The target is a bacterial DUF2158 domain-containing protein.

Target sequence: MSEFSNGEVVRLKSGGPSMTITYIEDTPNPEDIFTPGIPFRVTIFCQWFDSKDALQTAFFYPENLLKV

Starting antibody Fv, with heavy and light chains each numbered sequentially: VH: EVQLVQSGAEVKKPGESLKISCKGSGYTLTKGLLGWVRQMPGKGLEWMGMIILGISDTYYSEKFKVQVTISADKSISTAYLQWSSLKASDTAMYYCARFNPRSYPLRTYWGQGTLVTVSS VL: DIVMTQTPLSLSVTPGQPASISCRSSQSLDEVQGQLQVHWYLQKPGQSPQLLIYEASNRASGVPDRFSGSGSGTDFTLKISRVEAEDVGVYYCMQLLVPRPTFGQGTKVEIK

Structure prediction before any mutation:
Amino acid sequence: MSEFSNGEVVRLKSGGPSMTITYIEDTPNPEDIFTPGIPFRVTIFCQWFDSKDALQTAFFYPENLLKV
Amino acid sequence: EVQLVQSGAEVKKPGESLKISCKGSGYTLTKGLLGWVRQMPGKGLEWMGMIILGISDTYYSEKFKVQVTISADKSISTAYLQWSSLKASDTAMYYCARFNPRSYPLRTYWGQGTLVTVSS
Amino acid sequence: DIVMTQTPLSLSVTPGQPASISCRSSQSLDEVQGQLQVHWYLQKPGQSPQLLIYEASNRASGVPDRFSGSGSGTDFTLKISRVEAEDVGVYYCMQLLVPRPTFGQGTKVEIK
Repeated sequence: MSEFSNGEVVRLKSGGPSMTITYIEDTPNPEDIFTPGIPFRVTIFCQWFDSKDALQTAFFYPENLLKV
Repeated sequence: EVQLVQSGAEVKKPGESLKISCKGSGYTLTKGLLGWVRQMPGKGLEWMGMIILGISDTYYSEKFKVQVTISADKSISTAYLQWSSLKASDTAMYYCARFNPRSYPLRTYWGQGTLVTVSS
Repeated sequence: DIVMTQTPLSLSVTPGQPASISCRSSQSLDEVQGQLQVHWYLQKPGQSPQLLIYEASNRASGVPDRFSGSGSGTDFTLKISRVEAEDVGVYYCMQLLVPRPTFGQGTKVEIK
């Protein structure tokens, strides 16, 4: 499910503001893979402006996002 | 096996600069989230700021963003917290903490803490 | 910043009795990011904090099953079904939904 790219506009499936993807961390440190059989989780960093026009940044998992 | 090892305790005077370190042992600090946490004597934990290691972007709490600089040198797996001019109110225990939300189960690692004492 | 408010701030418990600690966020964490990045830590006397519960309800590796977490939205709870002497220390909730994570004030748990 590497269907997301930097610069795409997304939104939470539950609603909320449109957000721009700025960074996708989809390659682990070798040292961070400790549990065989448990999948590595991709993290998607997004930016958006809140209702006060302040720039916000957070990370999300792909299963919680919709392309807009 | 995987540890964060912090530099030793410091005794400083007001106005002096200081840079304390947090070194990864058994891995490299190339991706994920690393933050610094202050604990004043007898008080709770406070996040000071964090670095997104993969892109070297830093984010500070409003309380600390003028007072300290957070950085990392990935070539030696080391993160830093530094002050240009210490105050007596900077006396505290400082922890580095690494989160990797990409791992399941979620893994967190804390350094042992660095005691900083600033007094005349 | 998202404020995390813990109650009670201090708790004195007879060994073997249950304990419950509440944490309330200033914003609904489900609605803001659609995922729960709420974690519980224990700081035992003289030690670094250690993870107990991640993502509101999942026990970290090696954590006894007497610890449980629950909650969603703005209200989160840590429960200890039977407090033991080794459980003394300060418990913190933490949110990690923004690049500026925040801790609750801490709840000191003591044995009486």

All structures and effects described here come from computation, not from experiment.

## Heavy Thr30Tyr + light Gln33Tyr

Prediction places heavy Thr30Tyr + light Gln33Tyr about level with the starting design, our first template. Heavy Tyr30 only grazes target Asn29, to which the threonine made a hydrogen bond, while light residue 33 trades target Phe60 for Trp48. The template stays as it is.

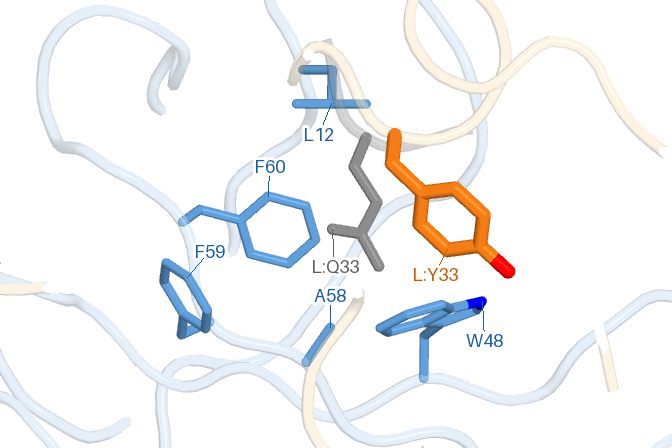
Light Gln33Tyr, old side chain gray and new one orange, with target Leu12, Trp48 and Phe60 among the blue residues. Throughout, dashed lines are the polar contacts of just the one model drawn; the text follows the consensus of the predictions, so the two can differ.

## Heavy Asn100Asp

Consider heavy Asn100Asp. Relative to the template, predicted affinity rises sharply. This CDR-H3 residue gives up a hydrogen bond to target Asp32 and instead rests against and hydrogen-bonds to target Asn29. Heavy Arg102 and Ser103 also gain contacts with that asparagine. The new network probably outweighs the cost of putting a negative charge near target Glu25. This variant becomes the template.

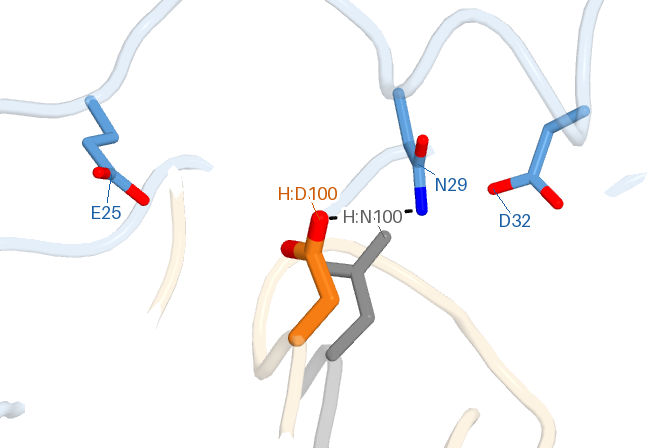
Heavy Asn100Asp with target Glu25, Asn29 and Asp32.

## Heavy Ile55Thr + light Gly34Met

The heavy Ile55Thr + light Gly34Met variant is one to drop, with far weaker predicted binding. Heavy Thr55 still meets target Tyr23 but offers less hydrophobic surface. Light Met34 loses the glycine's backbone hydrogen bond to target Asn64 and finds no lasting contact. Either replacement could be responsible.

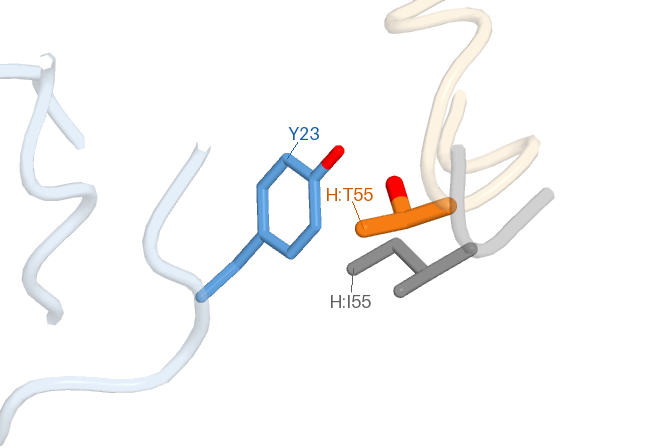
Heavy Ile55Thr beside target Tyr23.

## Heavy Gly32Tyr + heavy Ser103Tyr

Computed affinity following heavy Gly32Tyr + heavy Ser103Tyr turns out much lower. In the template, the glycine backbone hydrogen-bonds to target Glu25, and the serine to target Asn29 and Asp32. Large rings may not fit these sites, but the variant cannot be placed reliably on the target, so its contacts are unknown.

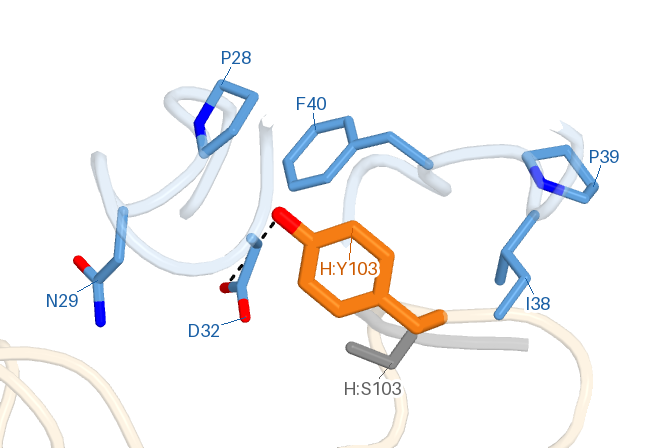
Heavy Ser103Tyr with target Asn29, Asp32, Ile38 and Phe40.

## Heavy Tyr27Lys

So here's the deal with heavy Tyr27Lys: it is predicted to bind worse than the template. The tyrosine lies against target Glu31, whereas the lysine only brushes target Asn29 and Glu31. No salt bridge forms despite the opposite charges, suggesting that the ring's broad surface is more useful here.

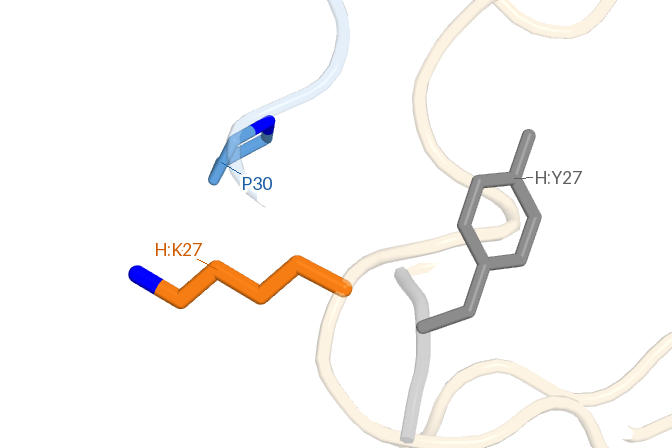
Heavy Tyr27Lys near target Pro30, with the old binder laid onto the new pose.

## Heavy Ser103His + light Gln33Phe

Modelling ranks heavy Ser103His + light Gln33Phe below the template. The histidine touches target Asp32 but lacks the serine's hydrogen bonds to it and to target Asn29. Light Phe33 settles against target Trp48, where the glutamine made only faint contacts elsewhere. The lost bonds are a plausible cause, though neither replacement is tested alone.

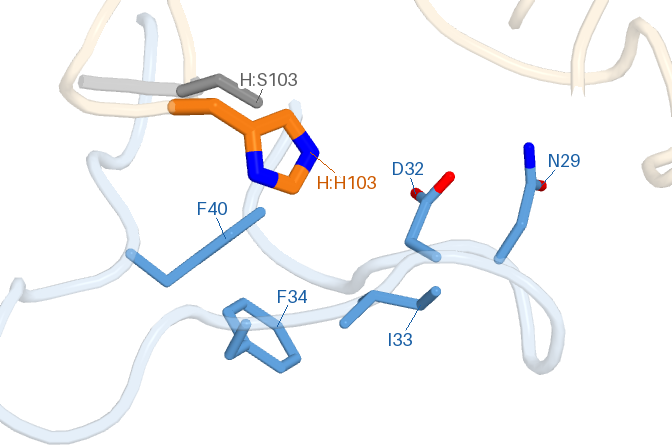
Heavy Ser103His with target Asn29, Asp32, Phe34 and Phe40.

## Light Leu97Tyr

Consider light Leu97Tyr. Relative to the template, expected affinity is lowered. The tyrosine leans on target Ala58, which the leucine hardly reaches, but heavy Asp100 loses its hold on target Asn29. The local gain seems to come at the expense of CDR-H3.

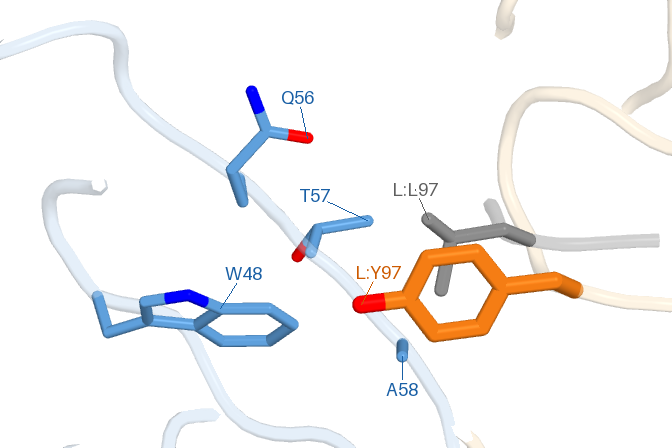
Light Leu97Tyr with target Trp48, Gln56, Thr57 and Ala58.

## Heavy Lys31Phe

The heavy Lys31Phe variant is set aside, as its modelled binding is weaker. Both side chains lie against target Glu25, but phenylalanine has no positive charge to complement the acid. That may matter, as may the contacts that heavy Asp100 and Ser103 lose with target Asn29.

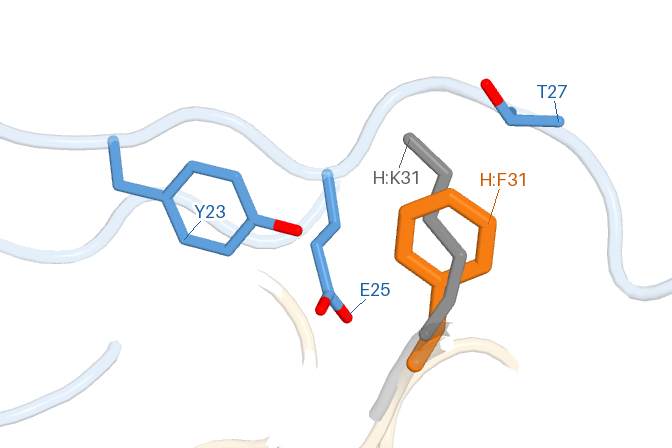
Heavy Lys31Phe with target Tyr23, Glu25 and Thr27.

## Heavy Ile55Leu

Predicted affinity following heavy Ile55Leu turns out lower than the template's. Leucine sits against target Tyr23 just as isoleucine does, and no other contact changes. The two differ in branching, but the contacts do not explain the result.

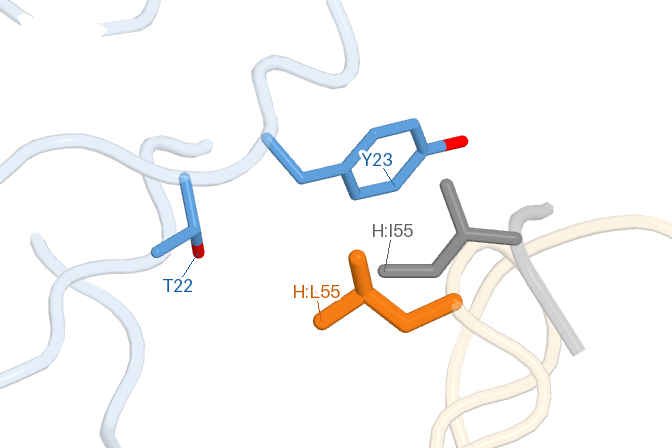
Heavy Ile55Leu beside target Thr22 and Tyr23.

## Light Pro99Ser + light Arg100Gln

Here's the deal with light Pro99Ser + light Arg100Gln: it is predicted to bind far better than the template. The proline simply rests on target Thr57, in a strand. The serine keeps that contact, adds hydrogen bonds to the same residue's backbone, and also bonds to target Gln56. Light Val98 gains a backbone pairing with target Thr57 too, while light Gln100 keeps the arginine's hydrogen bond to target Gln56.

Unlike proline, serine has a backbone NH and a hydroxyl to offer, which plausibly helps CDR-L3 pair with the strand. The replacements arrive together, so the credit belongs to the pair. Both join heavy Asn100Asp in the new template.

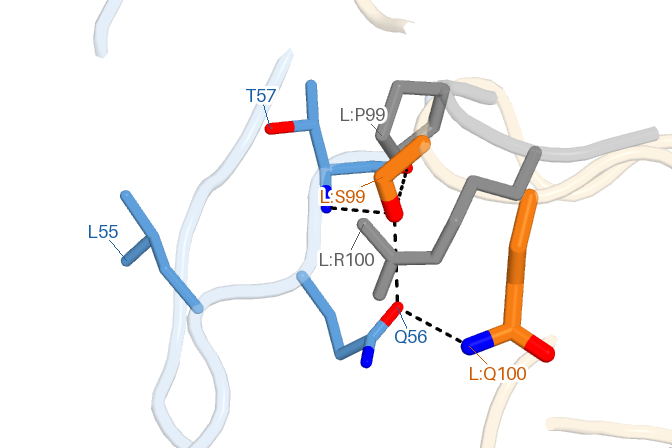
Light Pro99Ser + light Arg100Gln with target Leu55, Gln56 and Thr57.

## Heavy Arg107Trp

Prediction puts heavy Arg107Trp far below the template. The arginine makes a salt bridge with target Asp32 and a hydrogen bond to target Thr35, while tryptophan holds no stable contact. Heavy Asp100 also loses its hydrogen bond to target Asn29. Bulk appears to be no substitute for charge at this acidic site.

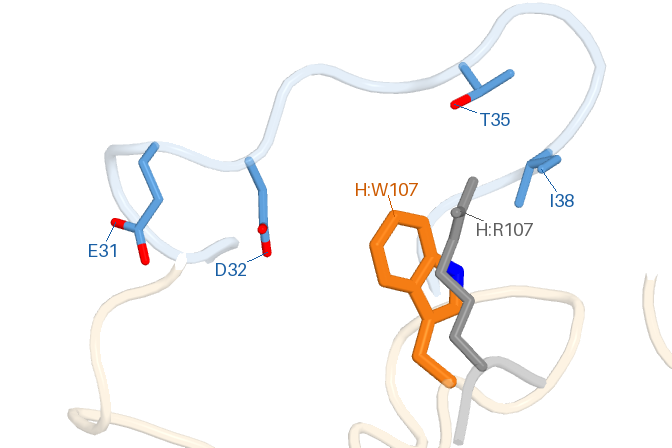
Heavy Arg107Trp with target Glu31, Asp32, Thr35 and Ile38.

## Heavy Ile55Tyr

Consider heavy Ile55Tyr. Computed affinity falls relative to the template. The ring keeps the contact with target Tyr23 and adds target Thr22, but heavy Pro101 no longer lies against target Tyr61, and light Asp30 loses a hydrogen bond to target Ser14. Since leucine also falls short, isoleucine's particular shape may matter.

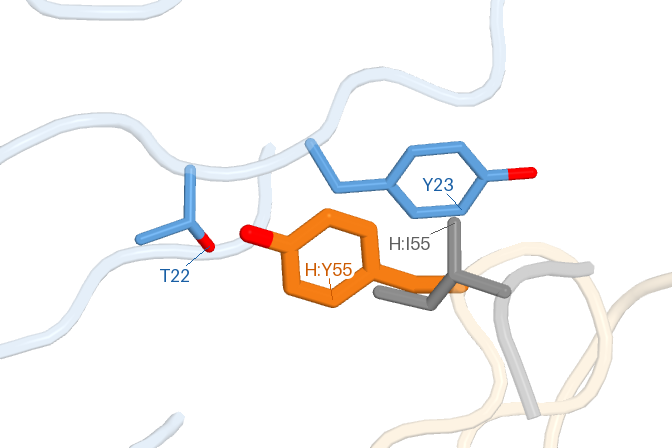
Heavy Ile55Tyr beside target Thr22 and Tyr23.

## Heavy Leu33Tyr

The heavy Leu33Tyr variant is another to drop, with much weaker binding expected. Like leucine, tyrosine contacts target Phe45 and Phe59. However, heavy Ile52 loses target Tyr23, and heavy Tyr59 loses its hydrogen bond to target Thr57. The larger, more polar side chain may unsettle the fit around this hydrophobic patch.

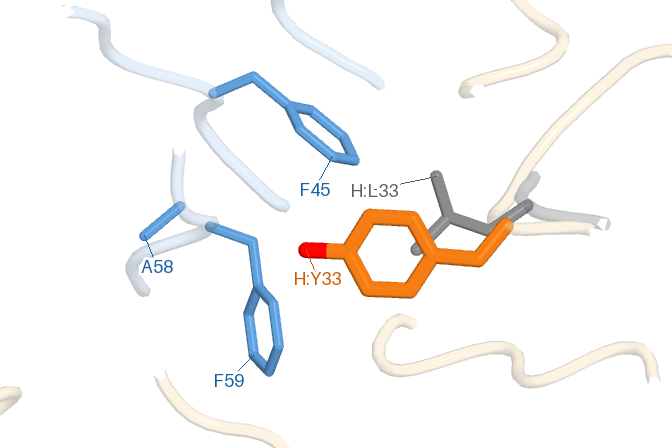
Heavy Leu33Tyr with target Phe45, Ala58 and Phe59.

## Heavy Gly54Phe + light Glu31Gln

Modelled affinity following heavy Gly54Phe + light Glu31Gln turns out lower. The phenylalanine meets target Tyr23, which the glycine only skims, and light residue 31 stays in slight contact with the target loop around Gly15. Heavy Asp100 and Pro101 lose packing against target Asn29 and Tyr61, respectively, which may explain the decline without showing which replacement causes it.

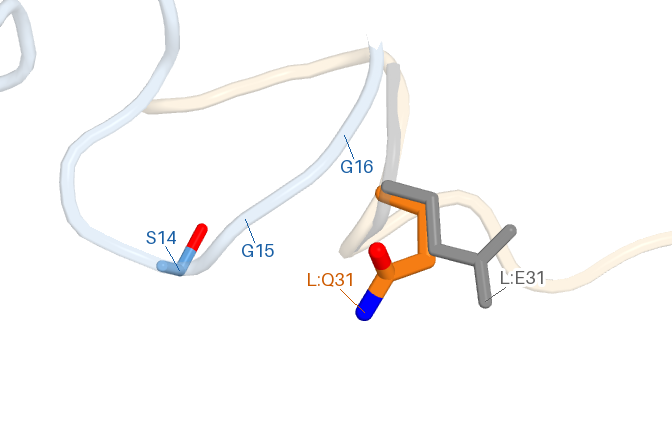
Light Glu31Gln with target Ser14, Gly15 and Gly16.

## Heavy Gly54Pro

Here's the deal with heavy Gly54Pro: it is predicted to bind far worse. Proline gains contact with target Tyr23, but heavy Ile52 loses its own contact with that ring. Glycine may allow a CDR-H2 turn that other residues, especially rigid proline, struggle to adopt.

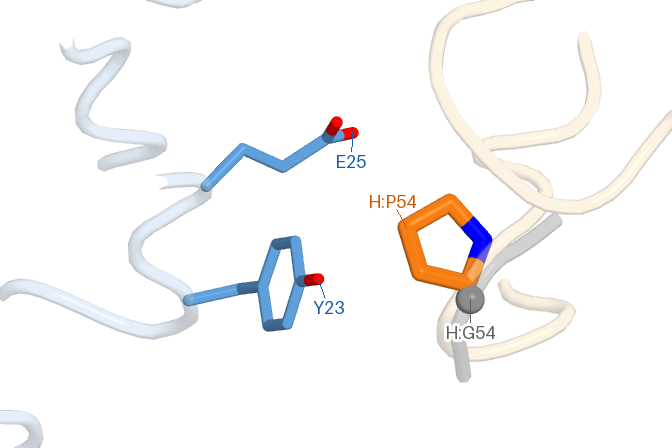
Heavy Gly54Pro with target Tyr23 and Glu25.

## Heavy Gly32Ile + light Ser99Trp

Computation places heavy Gly32Ile + light Ser99Trp far below the template. The glycine hydrogen-bonds to target Glu25, and the serine to target Gln56 and Thr57. Crowding at either site is a reasonable guess, but the modelled complex is too uncertain to show what the larger residues do.

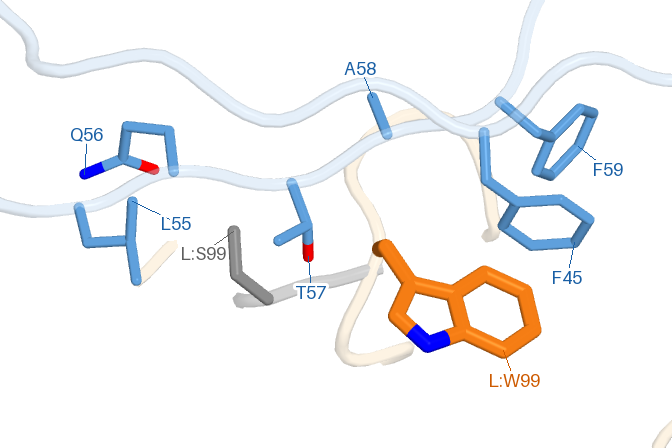
Light Ser99Trp with target Phe45, Gln56, Thr57 and Phe59.

## Heavy Leu33Val + light Gln100Leu

Consider heavy Leu33Val + light Gln100Leu. Predicted affinity drops steeply relative to the template. The shorter valine keeps target Phe45 but no longer reaches target Phe59. Light Leu100 cannot make the glutamine's hydrogen bond to target Gln56, and light Val98 loses its backbone pairing with target Thr57. Both replacements may contribute.

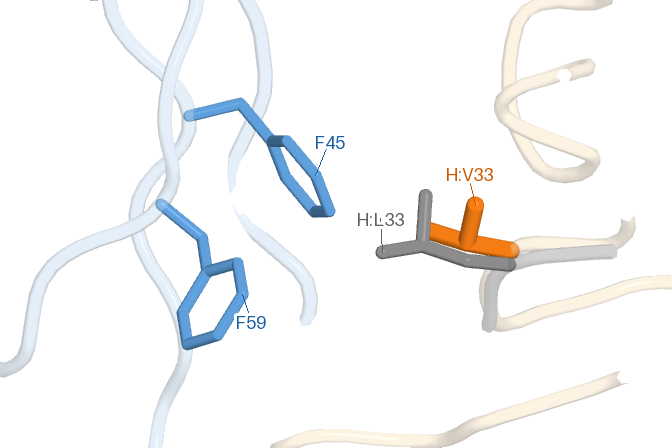
Heavy Leu33Val with target Phe45 and Phe59.

## What this target wants

The best design carries heavy Asn100Asp + light Pro99Ser + light Arg100Gln and is predicted to bind far better than the start.

Its sequence: VH: EVQLVQSGAEVKKPGESLKISCKGSGYTLTKGLLGWVRQMPGKGLEWMGMIILGISDTYYSEKFKVQVTISADKSISTAYLQWSSLKASDTAMYYCARFDPRSYPLRTYWGQGTLVTVSS VL: DIVMTQTPLSLSVTPGQPASISCRSSQSLDEVQGQLQVHWYLQKPGQSPQLLIYEASNRASGVPDRFSGSGSGTDFTLKISRVEAEDVGVYYCMQLLVSQPTFGQGTKVEIK

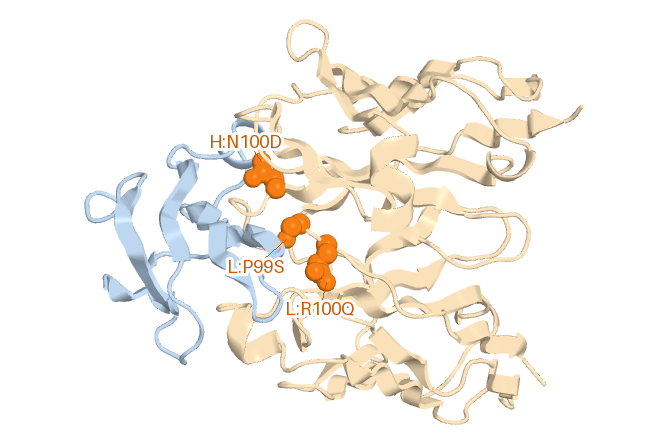
The whole final complex, target pale blue and binder pale orange, with side chains that differ from the start as orange spheres.

Along the target's acidic stretch from Glu25 to Asp32, the predictions favor a polar CDR-H3. Heavy Asp100 and Ser103 hydrogen-bond to target Asn29, while heavy Arg102 and Arg107 form salt bridges with target Glu25 and Asp32, respectively. Nearby, heavy Tyr27 and Lys31 are preferred to the alternatives tried.

On the target's aromatic face of Tyr23, Phe45 and Phe59, they favor medium-sized aliphatic side chains, with leucine at heavy 33 and isoleucine at heavy 55 alongside heavy Ile52. At target Gln56 and Thr57, they favor light Ser99 with light Gln100, in a loop that can pair backbone to backbone with the strand.

The predictions argue against replacing heavy Gly32 or Gly54, or putting bulky residues at heavy 103 or light 99, although most of that evidence comes from paired replacements. They also discourage trading a salt bridge or hydrogen bond for a large ring. Even where a ring gains a contact, others often disappear, notably those between heavy Asp100 and target Asn29.